The site on this target, a Dabb family protein from Bacteroidota, poses a problem of mixed chemistry. Lysines and glutamates crowd around hydrophobic side chains on helices, strands and loops, so a binder must cover nonpolar surface while finding partners for charges of both signs.

Target sequence: MPSEQLPATKKSTDMKEPFVHAVYFWLKEPENLEARKKFEASIKAFIQQSAYVRSSHIGTPAPTSRPVIDSSYSYSLVVTFDSKEDQDKYQEEPVHLKFIEECKELWEKVVVYDSIVLGNEK

Starting antibody Fv: VH: QVQLQQSGAEVKKPGESLKISCKGSGYSFSRSFLGWVRQMPGKGLEWMGIIYPALGKARYSPSFQGQVTISADKSISTAYMQWSSLKASDTAMYYCAREYLLPSDSGGYPYRSALDIWGQGTMVTVSS VL: DIQMTQSPSTLSASVGDRVTITCRASQSIRSHLAWYQQKPGKAPKLLIYQASTLQSGVPSRFSGSESGTEFTLTISSLQPDDFATYYCQQDYSSPYTFGQGTKLEIK

The predicted pose of the binder on its target:
């Protein structure tokens, strides 16, 4: 007896895009309101103008405090792409380069996690 | 290999214009910030400014704002410093130097760093 | 502007000596400090960045440390090749100022 198909009523919770680019920024002066305003304005304009970003989330640490939670960063950026090629093109966009030029002096540390949806290795 | 090759020595008179060049090779020229440093004879190093060739945008030390123009042509991997009217006090060695920004990775945001690769320098002599 | 003050201006030492050169920032710069070596007639060479990270190809006798706004370059066993002028530079905030330099003379 071959396998039977389950009913197709199950709702998917997966993101549409297979590639996730997650970035965490630590500012040199996290309490400096002028620096924060500049960073926020620049990153929002960059993400809004990108031709390759499909979905985005720009945030600050959530009010959670379990020991496993690293809430020491100042800002998070999570964006999605259709492919690694689109992420590579995003890296070269004039708006991305402008964000770097405007803001690199503001951050002390950046950590990046790139991931691809499980099962999409082909 | 990574190199910055600067244009040759210049001997000029006060009031003359000058444009000196710095050509990068062996790396992604447009994606690295490029600094300019002055050293007057027998003196220390002075940071003059920096350019991001990808945008053609320069920033200057207040001491040099309005005194020089920093520019780049990324299509030929070359940066420039230009004076519209030289003064005797412009006599100095001028270095270009790359700001090392990124480890090699596809998601890399600039990692602030020092000037890791230097040109050989261009001696500019201004005398009447 | 952030001022960088080096001391001493000149330092004389013998081959094999441990030497230290100090650089003080006028405000906090965290670890955003680099050290350069310049020999007569040559371009500067990066030795250390981020206060304590050794640049590739630089001998391990060079090291950097920090305490507050004070930064130290140490040569653990001075060699003849170490005759040079040494500069610190902050890259915390533009303009990225240099110290005035320390001339190391070998006796």
């Amino acid at each position: 007896m071959p396998s039977e198909q389950l009913p197709a009523t199950k709702k998917s919770t997966d993101m549409k895009e297979p590639f996730v680019h997650a970035v965490y920024f630590w500012l040199k002066e996290p309490e400096n309101l002028e620096a924060r305003k500049k960073f926020e304005a620049s990153i929002k304009a960059f993400i809004q103008q990108s031709a390759y970003v499909r979905s985005s989330h720009i945030g600050t640490p959530a009010p959670t405090s379990r020991p496993v939670i690293d809430s020491s960063y100042s800002y998070s950026l999570v964006v999605t792409f259709d492919s690694k090629e689109d992420q590579d093109k995003y890296q070269e966009e004039p708006v991305h380069l402008k964000f770097i030029e405007e803001c690199k002096e503001l951050w002390e540390k950046v950590v990046v996690y790139d991931s691809i949806v499980l099962g999409n290795e082909k | 290999q990574v190199q910055l090759q600067q244009s040759g020595a210049e001997v000029k008179k006060p009031g003359e214009s000058l444009k000196i060049s710095c050509k990068g090779s062996g790396y992604s020229f447009s994606r690295s910030f490029l600094g300019w440093v002055r050293q007057m004879p027998g003196k220390g190093l002075e940071w003059m400014g920096i350019i991001y060739p990808a945008l053609g945008k320069a920033r200057y030390s207040p001491s040099f704002q309005g005194q020089v123009t920093i520019s780049a042509d990324k299509s030929i991997s070359t940066a420039y410093m230009q004076w519209s009217s030289l003064k005797a006090s412009d006599t100095a060695m001028y270095y270009c130097a790359r700001e090392y920004l990124l480890p090699s990775d596809s998601g890399g945001y600039p990692y602030r760093s020092a000037l890791d690769i230097w040109g050989q320098g261009t001696m500019v002599t201004v005398s009447s | 502007d952030i001022q960088m003050t080096q001391s001493p201006s000149t330092l004389s030492a013998s081959v094999g000596d441990r030497v230290t050169i100090t650089c003080r920032a006028s405000q906090s710069i965290r670890s955003h400090l680099a050290w350069y070596q310049q020999k007569p007639g040559k371009a500067p060479k990066l030795l250390i960045y981020q206060a304590s990270t050794l640049q590739s190809g630089v001998p391990s006798r060079f090291s950097g440390s920090e305490s507050g706004t004070e930064f130290t370059l140490t040569i653990s066993s001075l060699q003849p090749d170490d005759f040079a002028t040494y500069y610190c530079q902050q890259d915390y905030s533009s303009p990225y100022t240099f110290g005035q330099g320390t001339k190391l003379e070998i006796k």

Binder residues are marked HC (heavy chain) or LC (light chain), and unmarked residues belong to the target. Numbering runs sequentially along each chain. Every structure and binding outcome here is a prediction, and nothing has been measured.

## Variant 1: ring size

What happens with HC L101I, HC Y109W and LC S93T?

The variant is predicted to bind worse than the start and has no reliable pose. HC Y109, in CDR-H3, sits among hydrophobic residues including V23, F25 and F99, and hydrogen-bonds to Y90 and H96. Tryptophan is bulkier and lacks that hydroxyl. The other positions make little or no contact, so the ring is the likeliest cause, though it is not isolated.

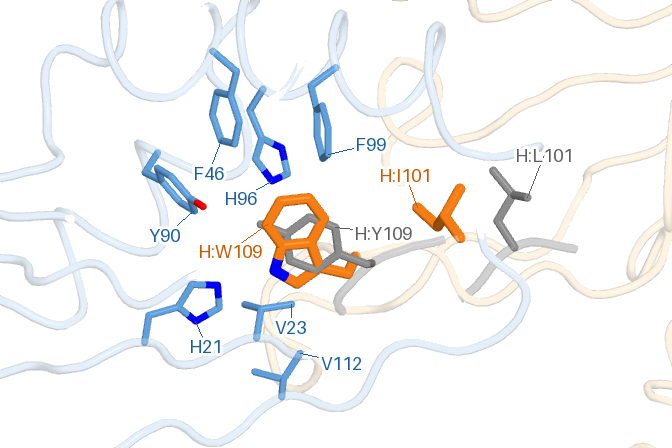
HC Y109W and L101I near V23, Y90, H96 and F99, with old side chains gray, new ones orange and target residues blue. Dashes in these pictures mark polar contacts in a single prediction; the text goes by what most predictions agree on, which may be fewer bonds.

## Variant 2: aspartate in CDR-H3

How do HC R59K, G107S and Y109D fare together?

They are expected to reduce affinity sharply, and no dependable pose emerges. Aspartate would bring a charge into the largely nonpolar surroundings of HC Y109. Lysine may not reproduce the salt bridge and hydrogen bond from HC R59 to E101, while HC G107 only grazes the target.

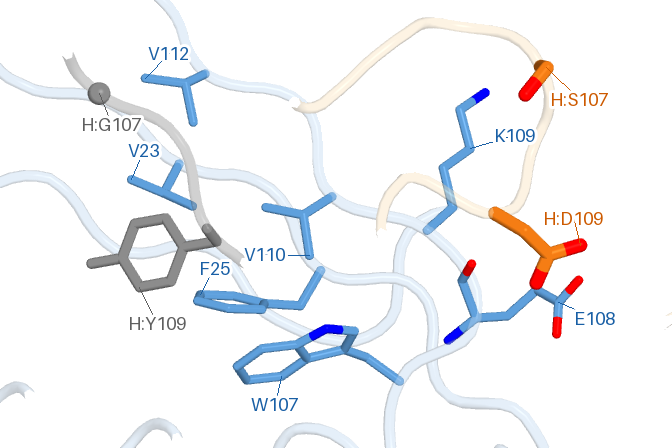
HC Y109D and G107S, overlaid on the earlier pose near V23, F25 and W107.

## Variant 3: two heavy-chain loops

What follows from HC K57E, Y109H and P110L?

This is expected to be a much weaker binder, with its placement uncertain. HC K57 pairs with E101, which glutamate would probably repel. Histidine offers less hydrophobic surface than tyrosine, and leucine replaces a proline resting on I100 and K104. Their separate effects cannot be read from this variant.

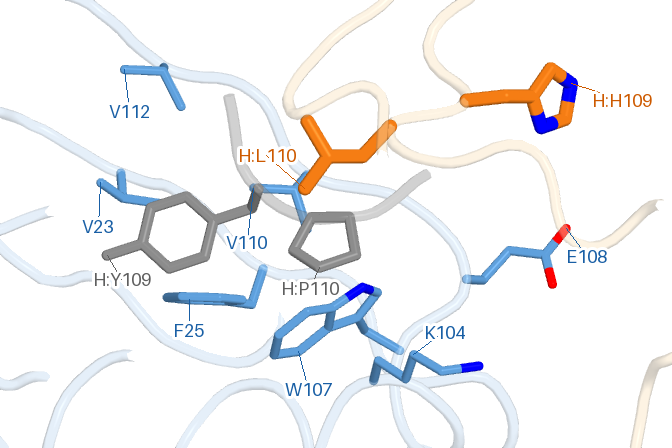
HC Y109H and P110L, overlaid on the earlier pose near F25, K104 and W107.

## Variant 4: serine in CDR-L3

What does LC Y92S do alone?

It is predicted to be strongly deleterious, leaving no trustworthy pose. The tyrosine lies against K28 and hydrogen-bonds to E29, while its backbone bonds to K28. Serine could keep the backbone bond, so the lost reach and surface of the side chain probably matter.

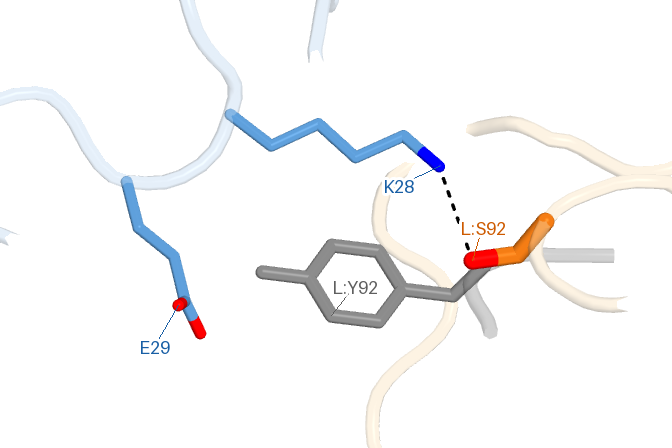
LC Y92S beside K28 and E29.

## Variant 5: leucines

What comes of HC R59L, LC D91L and LC Y92L?

The variant is far inferior by the score and cannot be placed reliably. Leucine can neither pair with E101 as HC R59 does nor hydrogen-bond to E29 as LC Y92 does. LC D91 only brushes K28. The lost polar contacts plausibly outweigh any added hydrophobic surface.

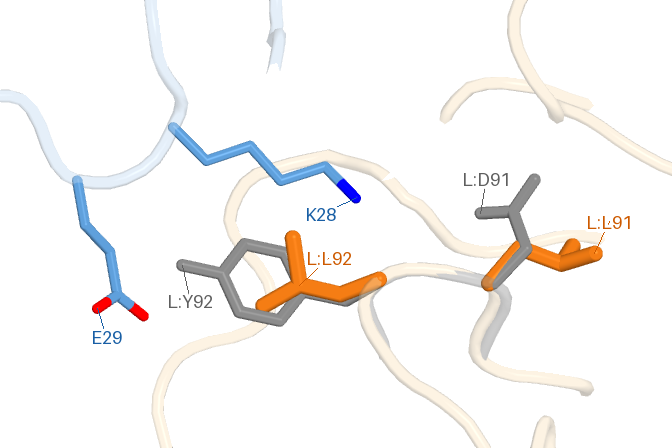
LC Y92L and D91L, overlaid on the earlier pose beside K28 and E29.

## Variant 6: spread across the site

How does the design respond to HC R31K, HC P110V and LC Y92E?

It is predicted to bind much worse, without a settled pose. Glutamate removes the LC Y92 ring and sets a negative charge near E29. Lysine could preserve the HC R31 salt bridge to E92, and valine may reshape CDR-H3, but neither is tested separately.

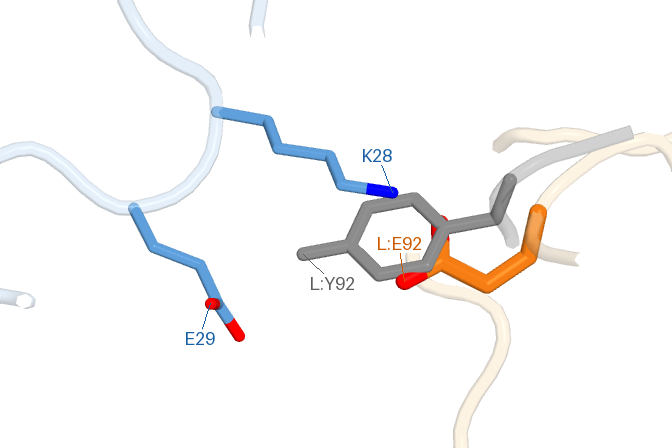
LC Y92E next to K28 and E29.

## Variant 7: moving charges

What is the effect of HC L55E, LC R30T and LC Y96R?

Together they are expected to reduce affinity greatly, and the pose becomes uncertain. HC L55 lies against K98 and E101, where glutamate would meet repulsion as well as attraction. Threonine may not reach the K28 backbone as LC R30 does, and arginine replaces a ring that touches and hydrogen-bonds to E105.

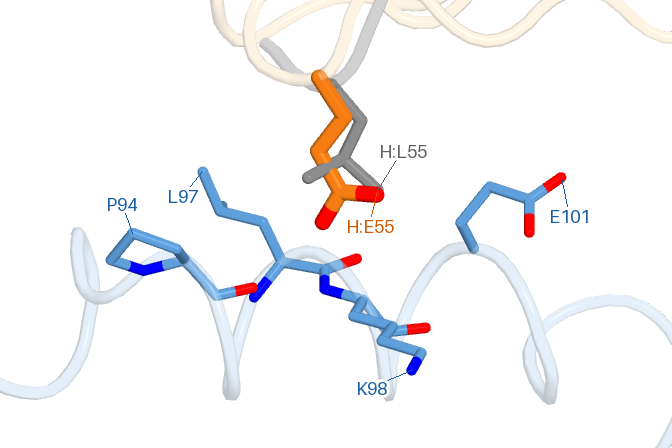
HC L55E, overlaid on the earlier pose near L97, K98 and E101.

## Variant 8: the CDR-H3 proline

What does HC P110L do by itself?

It is predicted to be beneficial and becomes the best design so far. Proline touches I100 and K104, with a backbone bond to W107; leucine instead lies against K109, and the pose shifts. HC Y109 leaves V23 and Y90 and forms a backbone-to-backbone hydrogen bond with V110. HC Y111 meets W107, and HC S106 bonds to K109.

Removing proline's constraint may let the loop align with the target strand. Variant 3 also carries this mutation, which suggests that its companions cause the loss there.

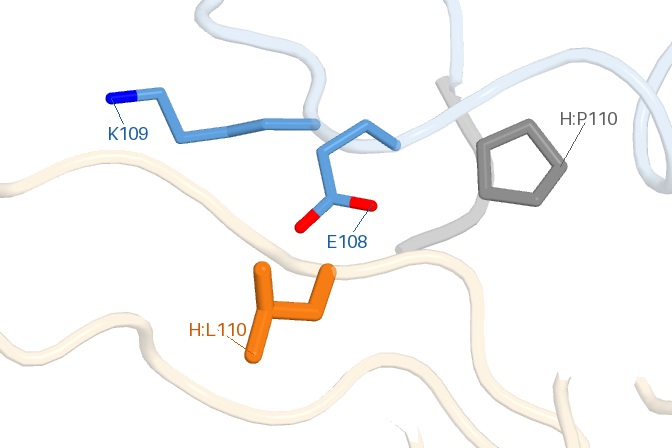
HC P110L near E108 and K109, with the old binder overlaid on the new pose.

## Variant 9: replacing tyrosines

With HC L110 in place, how do HC Y109V, HC Y111E and LC Y96K fare?

A far weaker binder is expected, and no reliable pose is found. Valine could retain the backbone bond to V110, but glutamate is a poor substitute for HC Y111 against hydrophobic W107 and V110. Lysine might pair with E105, yet gives up the LC Y96 ring. Lost aromatic packing is a plausible explanation.

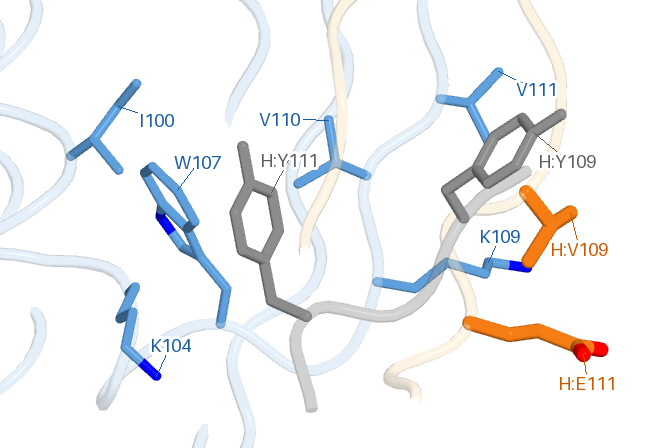
HC Y111E and Y109V, overlaid on the earlier pose near W107 and V110.

## Variant 10: relocating an arginine

What results from HC S30A, L102R and R112T?

The combination is predicted to bind better, and all three mutations are kept. None of the new side chains contacts the target steadily, and the HC R112 salt bridge to E108 disappears. Elsewhere, HC Y111 gains a backbone bond with E108 and HC Y52 reaches I100, while HC R31 stops packing against E92. The benefit may come indirectly from loop shape, and no single mutation can take the credit.

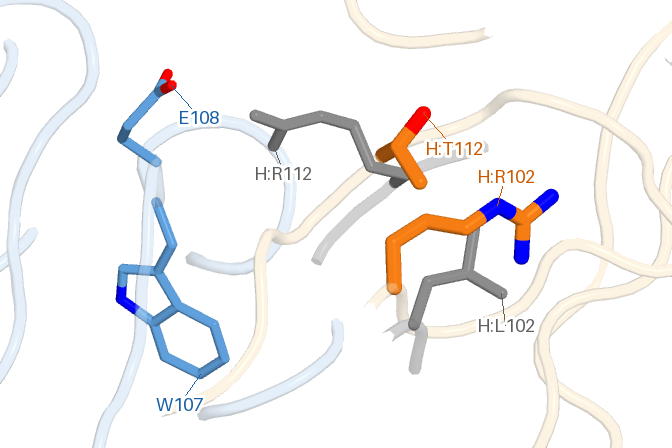
HC R112T and L102R, with W107 and E108.

## Variant 11: histidine in CDR-H3

What does HC S113H do?

It is inferior by the score to variant 10 and is not kept. Serine hydrogen-bonds to K104, whereas histidine only packs against K104 and E105. In this setting, the added surface apparently fails to repay the lost bond.

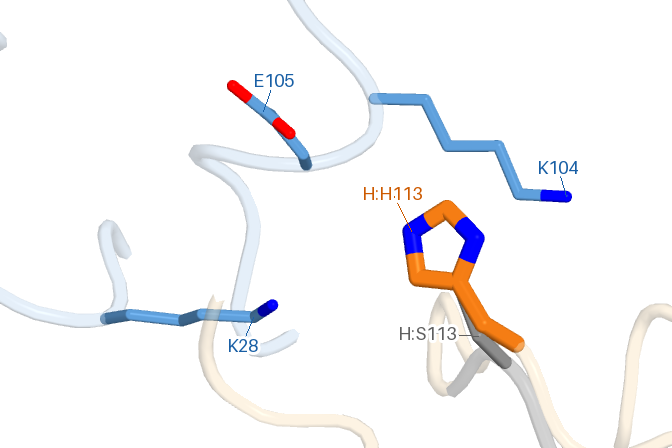
HC S113H near K28, K104 and E105.

## Variant 12: a hydroxyl

What about HC Y109F?

It is predicted to be neutral, so variant 10 remains the best design so far. Both residues make the same backbone bond with V110. In the shifted pose, the hydroxyl appears dispensable.

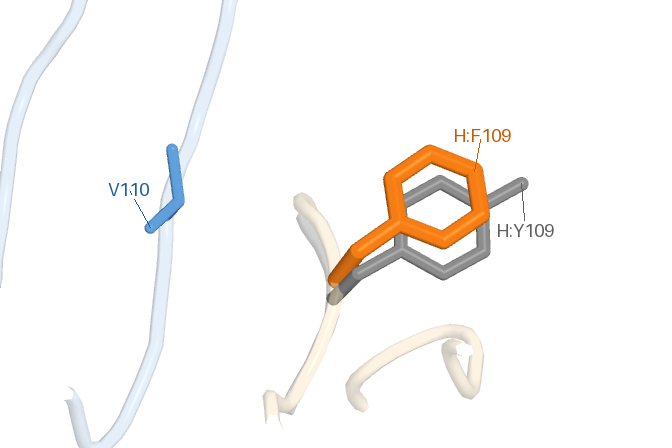
HC Y109F beside V110.

## Variant 13: both chains together

What happens when HC S113H joins LC R30K and LC D91V?

This set is expected to enhance affinity and is carried forward. Histidine now also touches K28 and hydrogen-bonds to the W107 backbone. LC V91 keeps the backbone bond to K28, while LC K30 loses the arginine's bond to that residue. LC Y96 switches its hydrogen bond from E105 to K28, and LC Y92 stops packing on K28.

Since histidine alone is predicted to be deleterious, the light-chain mutations may help it settle, though their individual roles are unresolved.

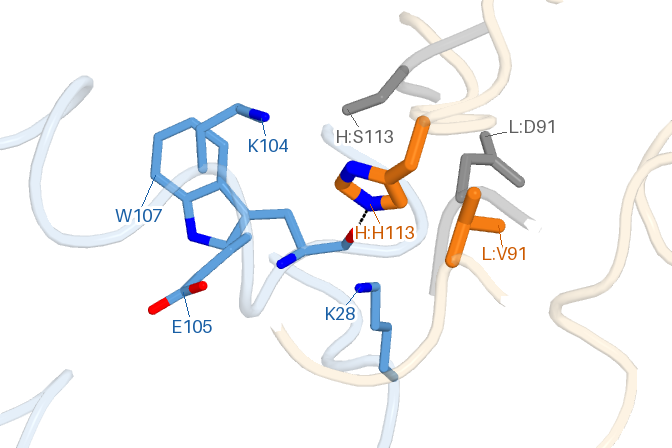
HC S113H and LC D91V among K28, K104, E105 and W107.

## Variant 14: hydroxyl-bearing side chains

How do HC R31Y, HC S106T and LC V91S fare?

They are predicted to bind far worse than variant 13. Tyrosine keeps contact with L97 but loses the arginine's salt bridge to E92 and bond to the Q91 backbone. HC T106 gains a bond to K109, and LC S91 retains its backbone bond to K28. However, HC H113 loses K28, E105 and W107, so disruption at either end of the site could contribute.

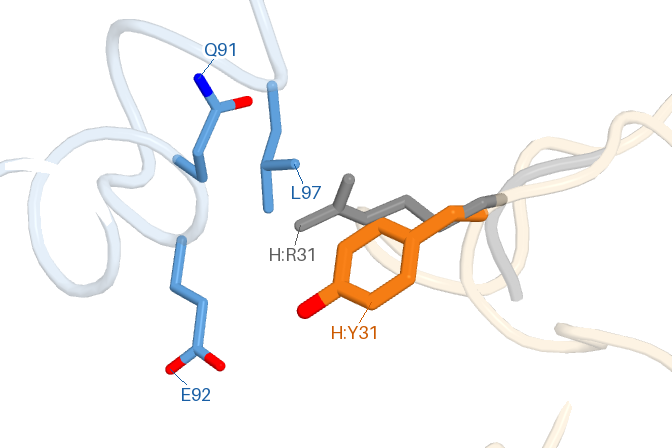
HC R31Y near Q91, E92 and L97.

## What the target wants

Variant 13 is the best overall, with a confidently modelled interface, and is predicted to bind far better than the start. It carries HC S30A, L102R, P110L, R112T and S113H, plus LC R30K and D91V.

Final sequence: VH: QVQLQQSGAEVKKPGESLKISCKGSGYSFARSFLGWVRQMPGKGLEWMGIIYPALGKARYSPSFQGQVTISADKSISTAYMQWSSLKASDTAMYYCAREYLRPSDSGGYLYTHALDIWGQGTMVTVSS VL: DIQMTQSPSTLSASVGDRVTITCRASQSIKSHLAWYQQKPGKAPKLLIYQASTLQSGVPSRFSGSESGTEFTLTISSLQPDDFATYYCQQVYSSPYTFGQGTKLEIK

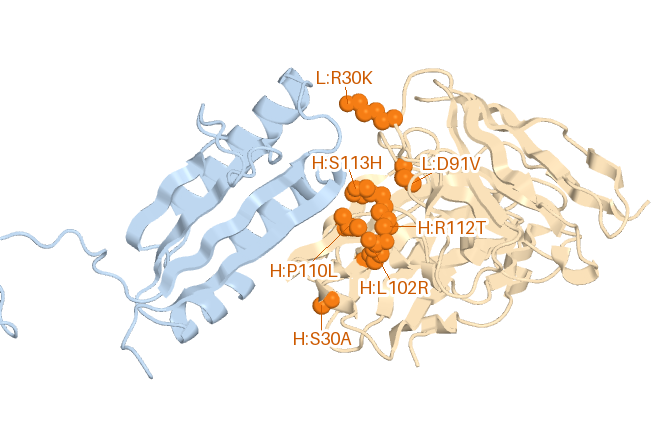
The final complex, with the target pale blue, the binder pale orange and the side chains that differ from the start as orange spheres.

The predictions favor matched charges along the helical face: HC R31 for E92, HC R59 for E101 and HC E99 for K104. Beside these, aromatic or aliphatic side chains at HC F33, Y52 and L55 cover the stretch from L97 to E101.

Along the strand, they favor leucine over proline at HC 110, with backbone bonds from HC Y109 and Y111 to V110 and E108. Tyrosine or phenylalanine serves at HC 109, and the HC Y111 ring covers W107. Around K28 and E29, they favor tyrosines at LC 92 and 96, and HC H113 only in company with the light-chain mutations.

The clearest thing to avoid is shrinking LC Y92 to serine. Combined mutations also argue, less directly, against putting acids in hydrophobic contacts or near target glutamates, and against removing the arginines that pair with E92 and E101.